Researcher: An exposed phenylalanine, with methionines and a histidine nearby, marks this site on Ribonuclease HII.

The target sequence is: MICGVDEAGRGPCFGPLVVAGVLVENDSKLVHIGVCDSKKLPPKRREQIASMIKTIASKYEIIVMPATDIDDLRKSMTLNELEVFMYSKIIEKLRPDICYVDAVDVKEERFGRDILLHLSKKPLMVSKHKADVNYPIVGAASILAKVTRDEHVRKIAQELEPKLNLPLGSGYPADPVTKQFLRTWMEQFKFLPPHVRASWETCQQLLRNQKTKRLDDFP

The starting minibinder is: RTRAQYRARLRRLFRRYRRLMADGSSESLREASRTFHLIFRLYDRLNRIFSNDDDDGSSSSSSRRRRRR

A model of the two together, with the target as the first chain:
């Protein structure tokens, strides 16, 4: 049994961090549906492929960690440690013989070692660059994580966009649409919107700017 | 029994885990492993109990597979 594990939503200041794992006997059916090429497809086609993956998989697991849990747990642990926890939990549930993950960061070589340290069944860990492109099983996990994260962001947008009549955007700090949404929100409400990661530097900067404006209002 | 109480317990267990890992002795690493598996079970309980509390993306909906319990 082989598995792939991947995350979505590590960088955004809105919404959850999602980790997904997919377990199969072999990847032949995943190759057939083209999971490695799915990133170029419209969101609806990607959602269709996600549904196919759930049917093909012997087992799959998804962990959705909301922004409020991220903020709270980060008081005691780093984001990398939180990801080690989420990956380890998924791999423990799937019980693979071989586990494929993307080689995310060279200085974080401990990532694979820390995942293995606490597993009751220790798979062979295979860490490769661009694994979501080159390994169908990692591509499948990547699709499940992204589709799941995007569904949650869509619901956040449905809740928040009407309050400003502005699009939320992708939720990434660098997205001009998201930047405009956050600036306008802070101007109107004077506090951070729900579903943001308040502990992110982007959000802390918005709060600091609000304090500076208040001081300027009192000569 | 509130979400905040479960989170606080998770934070305490993670702090204990980090201390044990930093110590690095064979005994401490075994205890770190036991602590890590306690964290797994506690997080599962948090997600099971509060799976319906989040309405907009704050949900830990991965527990959908566990609802057959």
């Amino acid at each position: 049994m082989i598995c792939g594990v991947d995350e979505a939503g590590r960088g955004p200041c809105f919404g959850p961090l999602v980790v997904a794992g997919v377990l199969v006997e072999n990847d032949s059916k995943l190759v057939h549906i083209g999971v490695c090429d799915s990133k170029k497809l419209p969101p609806k086609r990607r959602e269709q492929i996600a549904s196919m993956i759930k049917t093909i998989a012997s087992k799959y697991e998804i962990i959705v960690m909301p922004a409020t849990d991220i903020d709270d747990l980060r008081k005691s642990m780093t984001l990398n440690e939180l990801e080690v926890f989420m990956y380890s939990k998924i791999i423990e549930k799937l019980r693979p013989d071989i586990c494929y993950v993307d080689a995310v960061d060279v200085k974080e070589e401990r990532f694979g070692r820390d995942i293995l340290l606490h597993l009751s069944k220790k798979p062979l860990m295979v860490s490769k660059h661009k694994a979501d492109v080159n390994y169908p099983i990692v591509g499948a996990a990547s699709i499940l994580a992204k589709v799941t994260r995007d569904e949650h962001v869509r619901k956040i947008a449905q809740e928040l966009e009407p309050k400003l009549n502005l699009p939320l955007g992708s939720g990434y700090p660098a997205d001009p649409v998201t930047k405009q949404f956050l600036r306008t929100w802070m101007e109107q409400f004077k506090f951070l919107p729900p579903h943001v990661r308040a502990s992110w530097e982007t959000c802390q900067q918005l709060l600091r700017n609000q304090k500076t404006k208040r001081l300027d209002d009192f000569p | 029994r509130t979400r905040a109480q479960y989170r606080a317990r998770l934070r305490r267990l993670f702090r204990r885990y980090r201390r044990l890992m930093a110590d690095g002795s064979s005994e401490s690493l075994r205890e770190a492993s036991r602590t890590f598996h306690l964290i797994f079970r506690l997080y599962d309980r948090l997600n099971r109990i509060f799976s319906n509390d989040d309405d907009d993306g704050s949900s830990s909906s991965s527990s959908r597979r566990r609802r057959r319990r």

How do they meet?

Modeller: Every structure here is computed, and every effect on binding is judged from a prediction model's assessment of the interface, not measured. The binder has two helices and a loop tail. Its first helix follows the target from Thr68 to Glu81 and reaches His118. Its second covers that phenylalanine, target Phe85, along with Lys89, Glu92 and His118.

Researcher: The first round combines Phe14Tyr in the binder's first helix with Asp56Gly, Ser58Gly and Arg65Ser in the tail. What happens?

Modeller: Binding is predicted to be greatly impaired. Binder Phe14 rests against target Met77 and Phe85, whereas tyrosine leaves Phe85 and lies against Ser76, Met77 and Glu81. Binder Leu10 also loses target Leu73. The tail positions make no lasting contact, so a hydroxyl in a greasy spot is the likeliest cause.

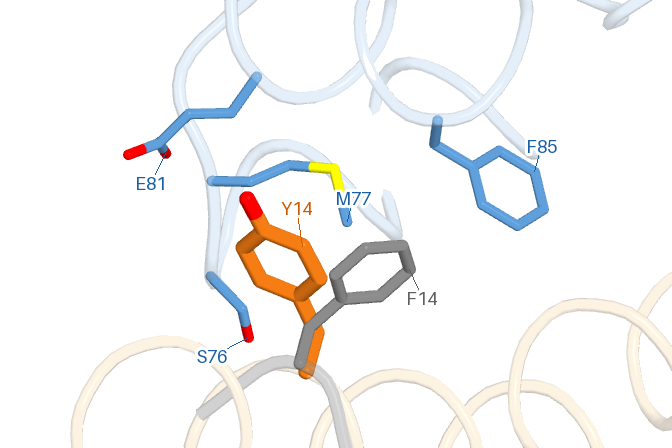
Phe14Tyr is shown with the old side chain gray, the new one orange, and target Ser76, Met77, Glu81 and Phe85 blue. The close-ups each come from a single predicted structure, whose polar contacts are dashed; the text follows the consensus of the predictions, so the two can differ.

Researcher: What about Phe14Leu, with Leu46Val in the second helix?

Modeller: That design is less likely to bind, by the model. Leu14 reaches target Ser76 and Met77 but not Phe85, Val46 gives up a faint contact with target Asp69, and the binder shifts. Leucine may be too small to replace the ring.

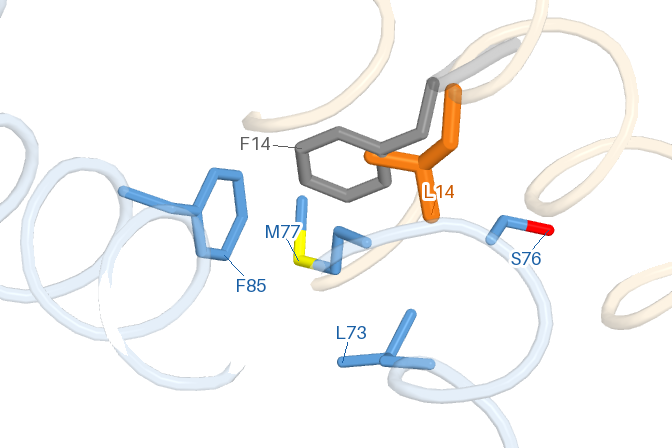
Phe14Leu appears beside target Leu73, Ser76, Met77 and Phe85.

Researcher: And Asp44Ser in the second helix, with Ser58Leu in the tail?

Modeller: The pair is predicted to impair binding. Binder Asp44 forms salt bridges with target Lys89 and Lys93, while serine only hydrogen-bonds to Lys89, and the pose moves. Binder position 58 holds no stable contact either way, which points to the lost charge.

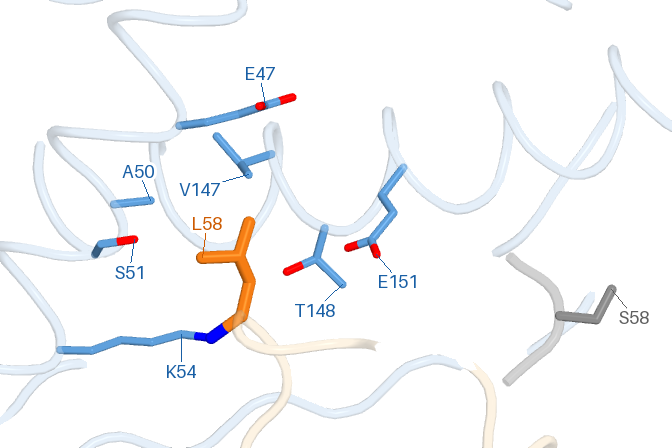
Ser58Leu is drawn near target Glu47, Ser51, Lys54 and Glu151, with the old binder laid onto the new pose.

Researcher: How do Arg7Lys, in the first helix, and Asp44Lys fare?

Modeller: By the model, binding becomes far less likely, and the binder cannot be placed reliably. Arg7 had a hydrogen bond to target Thr68 and a salt bridge to Asp69. Lysine keeps that charge, but at position 44 it reverses the charge facing target Lys89 and Lys93, plausibly causing repulsion.

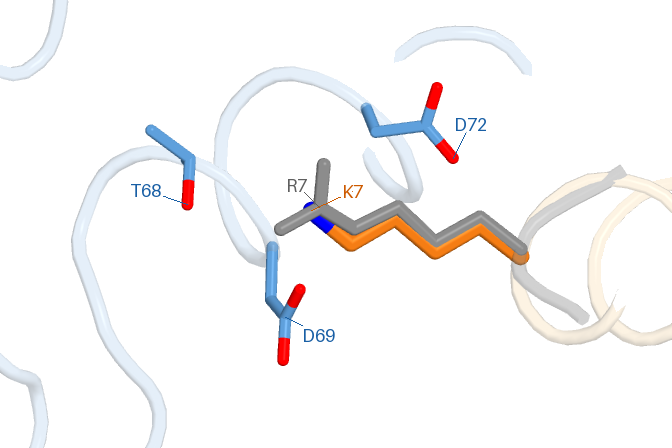
Arg7Lys is overlaid on the earlier pose, beside target Thr68, Asp69 and Asp72.

Researcher: What comes of Arg7Leu with Asp56Gly?

Modeller: They are predicted to improve binding, and this becomes the working design. Leu7 gives up arginine's polar bonds and nestles against target Asp69, Asp72 and Leu73, perhaps extending the hydrophobic patch. Gly56 grazes target Val64, Pro66 and His152, and binder Ser60 gains a hydrogen bond to target Glu61. Either change could be responsible.

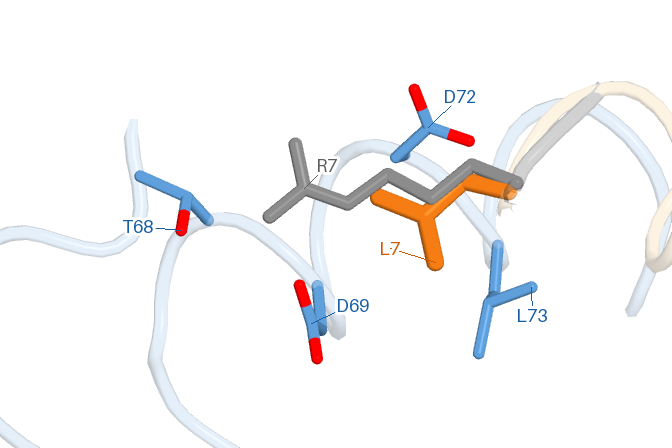
Arg7Leu is shown with target Thr68, Asp69, Asp72 and Leu73.

Researcher: From there, what do Leu7Lys and Asp44Ser do?

Modeller: They make binding much less likely, by the model. Lys7 forms a salt bridge with target Asp69 but loses Leu73, and Ser44 no longer holds the target's lysines. The new charge pair apparently cannot offset those losses.

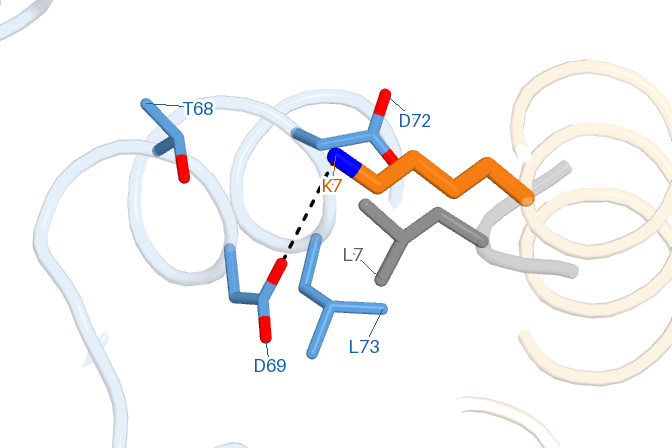
Leu7Lys appears with target Thr68, Asp69, Asp72 and Leu73.

Researcher: Next is Arg15Glu in the first helix, with Ser33Phe in the second.

Modeller: Predicted binding improves, so both join the working design. Ser33 met only target His118, while phenylalanine spreads across His118, Leu119 and Ser120. Glu15 retains the hydrogen bond to target Ser76 and also rests against it. Covering more surface may explain the gain, despite losses elsewhere, including binder Met21's contact with target Leu117.

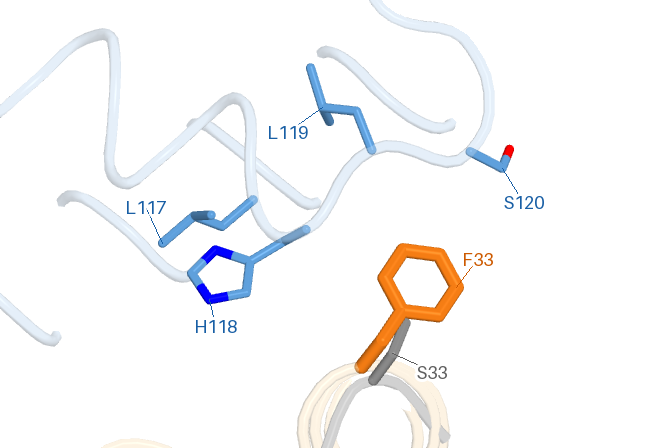
Ser33Phe is drawn beside target Leu117, His118, Leu119 and Ser120.

Researcher: What about Arg64Ile and Arg66Ser, both in the tail?

Modeller: Predicted binding is essentially unchanged, and the working design stays. Neither arginine had a lasting contact. Ile64 has none either, and Ser66 only brushes target Ser58 and Lys59.

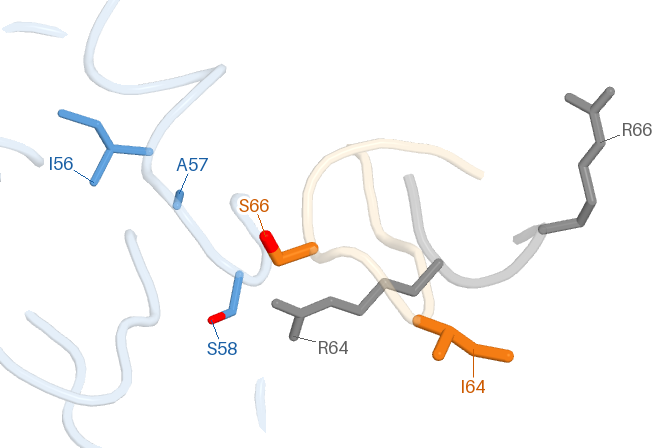
Arg64Ile and Arg66Ser are shown near target Ile56, Ala57 and Ser58.

Researcher: Suppose Arg11Asn, Phe33Tyr and Phe36Glu in the helices come with Arg69Trp at the tail's tip.

Modeller: A large impairment of binding is predicted, with no dependable arrangement of the complex. Binder Arg11 lay along target Leu73, Lys75 and Ser76 and paired with Asp72, while Phe36 sat against target Phe85 and His118. Shortening the first and charging the second could both hurt, though their effects cannot be separated from the other changes.

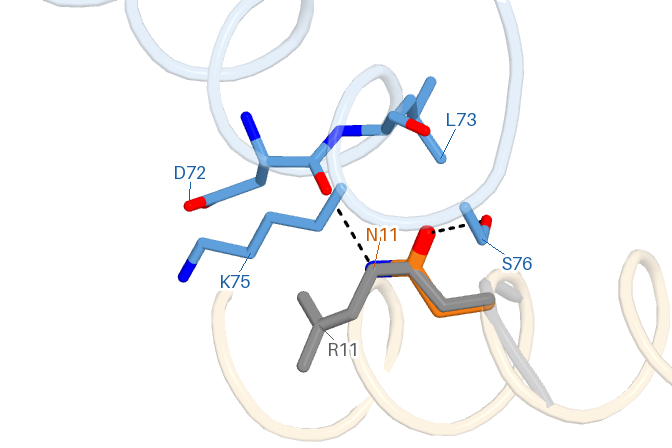
Arg11Asn appears with target Asp72, Leu73, Lys75 and Ser76.

Researcher: And Leu10Val with Phe40Asn, one in each helix?

Modeller: This variant is far less likely to bind, by the model. Val10 still meets target Leu73. Phe40, however, spanned target Phe85, Ser88, Lys89 and Glu92, and asparagine keeps only Lys89. Losing that broad nonpolar face is probably the main cost.

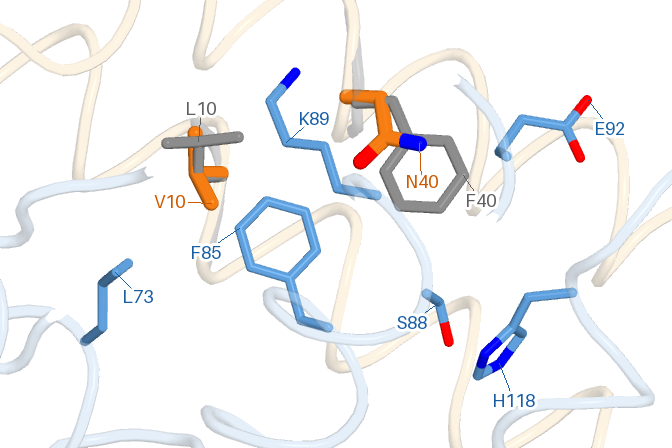
Phe40Asn and Leu10Val are drawn with target Leu73, Phe85, Ser88, Lys89 and Glu92.

Researcher: What follows from Phe14Gln, Glu15Asn and Phe33Ala, plus Gly57Asp in the tail?

Modeller: Together they are predicted to impair binding severely, leaving the binder's position uncertain. The rings that covered target Met77 and the stretch from His118 to Ser120 are gone. That could explain it, but no single change is isolated.

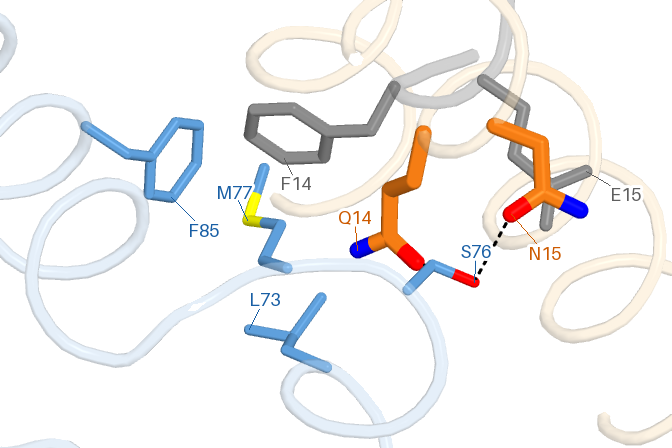
Phe14Gln and Glu15Asn are shown with target Leu73, Ser76, Met77 and Phe85.

Researcher: How about Ile39Glu in the second helix, with Gly57Val?

Modeller: The model finds binding far less likely and offers no trustworthy pose. Ile39 leaned on target Phe85, where a carboxylate would be costly to bury. Gly57 skimmed target Ile62 and Val64, so valine might also crowd or stiffen the tail.

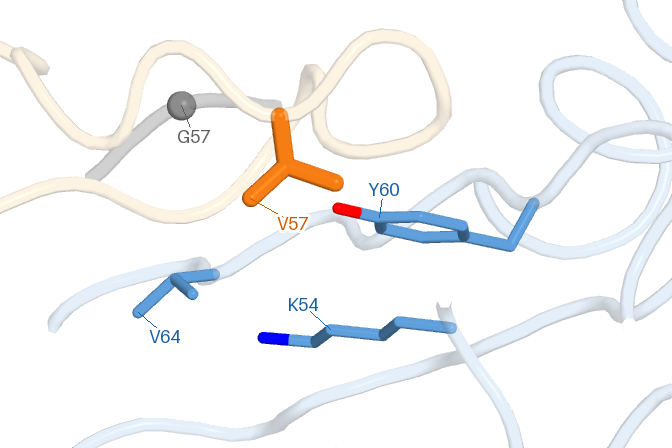
Gly57Val is overlaid on the earlier pose, near target Lys54, Tyr60 and Val64.

Researcher: This round has Phe36Tyr, with Ser62Glu, Arg64Ile and Arg66Ser in the tail. What is the result?

Modeller: The set is predicted to improve binding, and all four enter the working design. Tyr36 keeps its contacts with target Phe85 and His118 and adds a hydrogen bond to the Phe85 backbone. The pose shifts and the tail settles against a target strand. Binder Glu62, where serine was unengaged, forms a salt bridge with target Lys54, a hydrogen bond with Tyr60 and a backbone-to-backbone hydrogen bond with Ile62. Binder Ile64 rests on target Tyr60, and binder Ser59 on target Pro66. The arginine replacements made little difference on their own, which suggests that Tyr36, Glu62 or both are needed.

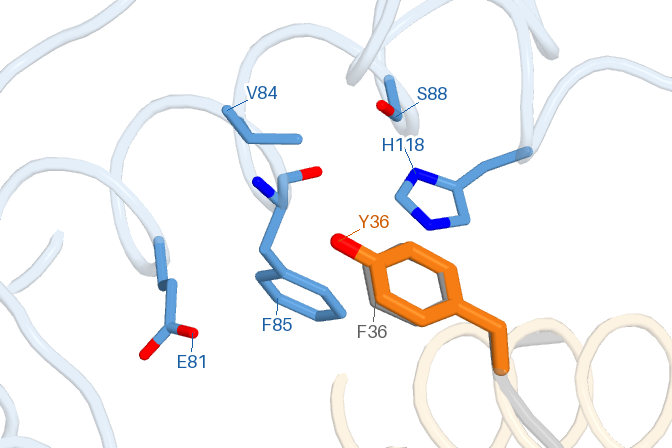
Phe36Tyr appears among target Glu81, Val84, Phe85, Ser88 and His118.

Researcher: What do the tail changes Ser61Gln and Ser66Phe do?

Modeller: They leave predicted binding about the same and are not kept. Gln61 gains contact with target Tyr60, but the tail loses its packing against target Pro66 and Ile62, and Phe66 finds no steady partner. These effects may cancel.

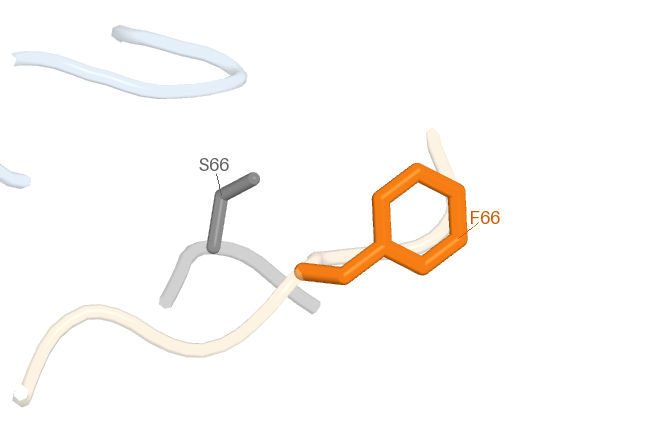
Ser66Phe is shown with the old binder laid onto the new pose and no target residue close enough to draw.

Researcher: And Phe14Leu with Tyr43Arg, across the two helices?

Modeller: Binding is much less likely, by the model, and no convincing complex emerges. Binder Phe14 was touching target Met77 and Glu81, and Tyr43 covered Met65, Phe85 and Lys89. Arginine would bring positive charge beside that lysine, though Phe14Leu also featured in an earlier setback.

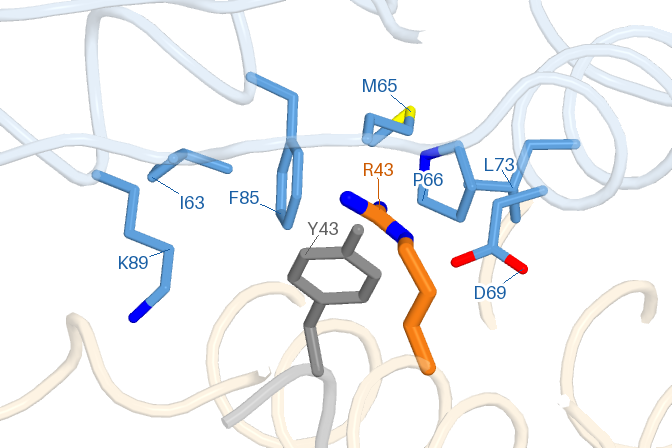
Tyr43Arg is overlaid on the earlier pose, with target Met65, Asp69, Phe85 and Lys89.

Researcher: What of Leu10Ala and Arg11His, with Ile64Tyr and Arg68Ala in the tail?

Modeller: They are predicted to impair binding sharply, and the placement is too doubtful to read new contacts. Binder Leu10 and Arg11 both lay against target Leu73, so shorter side chains may uncover it. The tail changes could contribute too.

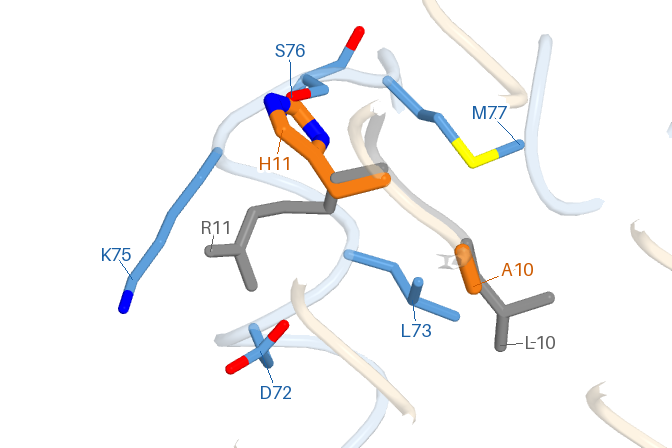
Arg11His and Leu10Ala are overlaid on the earlier pose, beside target Asp72, Leu73, Lys75, Ser76 and Met77.

Researcher: How does the set Arg11Lys, Tyr36Leu, Phe40Lys and Glu62Asp do?

Modeller: It is far less likely to bind, by the model, and has no reliable pose. Positions 11 and 62 keep their charges but lose reach, while 36 and 40 lose their rings beside target Phe85. Lys40 might also be repelled by target Lys89. Any of these could matter.

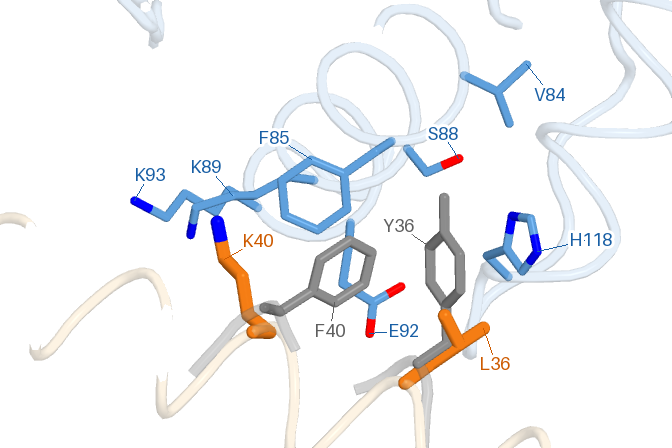
Phe40Lys and Tyr36Leu are overlaid on the earlier pose, with target Phe85, Ser88, Lys89, Glu92 and His118.

Researcher: What about His37Tyr in the second helix, with Asp55Ser in the tail?

Modeller: Predicted binding is impaired, so neither is kept. His37 touched target Glu92 and hydrogen-bonded to the His118 backbone, and tyrosine does neither, perhaps because it is too long. Ser55 loses a glancing contact with target His195, the pose moves, and the tail's packing against target Pro66 and Ile62 goes.

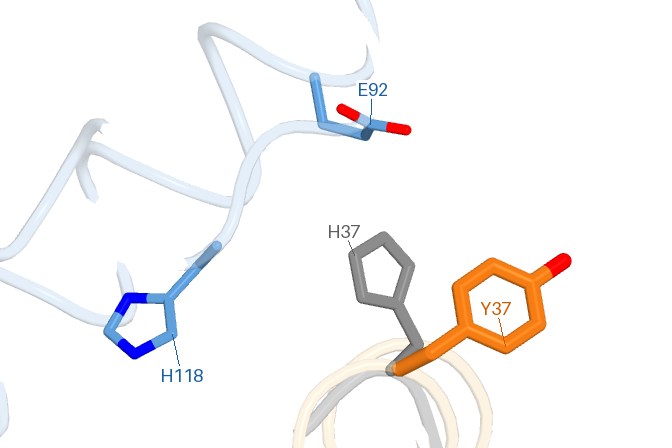
His37Tyr is drawn with target Glu92 and His118.

Researcher: Which design comes out best overall?

Modeller: The one carrying Arg7Leu, Arg15Glu, Ser33Phe, Phe36Tyr, Asp56Gly, Ser62Glu, Arg64Ile and Arg66Ser. By the model it is far more likely to bind than the start, and its interface is confidently predicted.

Its sequence is: RTRAQYLARLRRLFERYRRLMADGSSESLREAFRTYHLIFRLYDRLNRIFSNDDDGGSSSSESIRSRRR

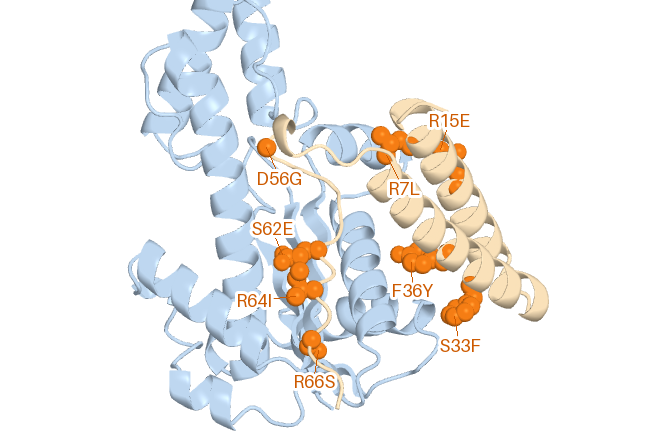
The whole final complex shows the target pale blue and the binder pale orange, with side chains that differ from the start as orange spheres.

Researcher: So what does this target want from a binder?

Modeller: The predictions favor a hydrophobic, largely aromatic cover for target Phe85, supplied by binder Tyr36, Ile39, Phe40 and Tyr43, with Phe33 and His37 beside target His118. On the first helix they favor leucines at 7 and 10 against target Leu73, arginine at 11 reaching Asp72, and phenylalanine at 14 on Met77. Around that core, they favor acids facing target lysines: binder Asp44 for Lys89 and Lys93, and binder Glu62 for Lys54, where the tail lies along the strand.

Because the changes came in groups, each preference is an inference. With that caution, the predictions argue against putting charges on the Phe85 patch, shrinking the contacting rings, removing the acid at binder position 44, or placing tyrosine at 14 or 37.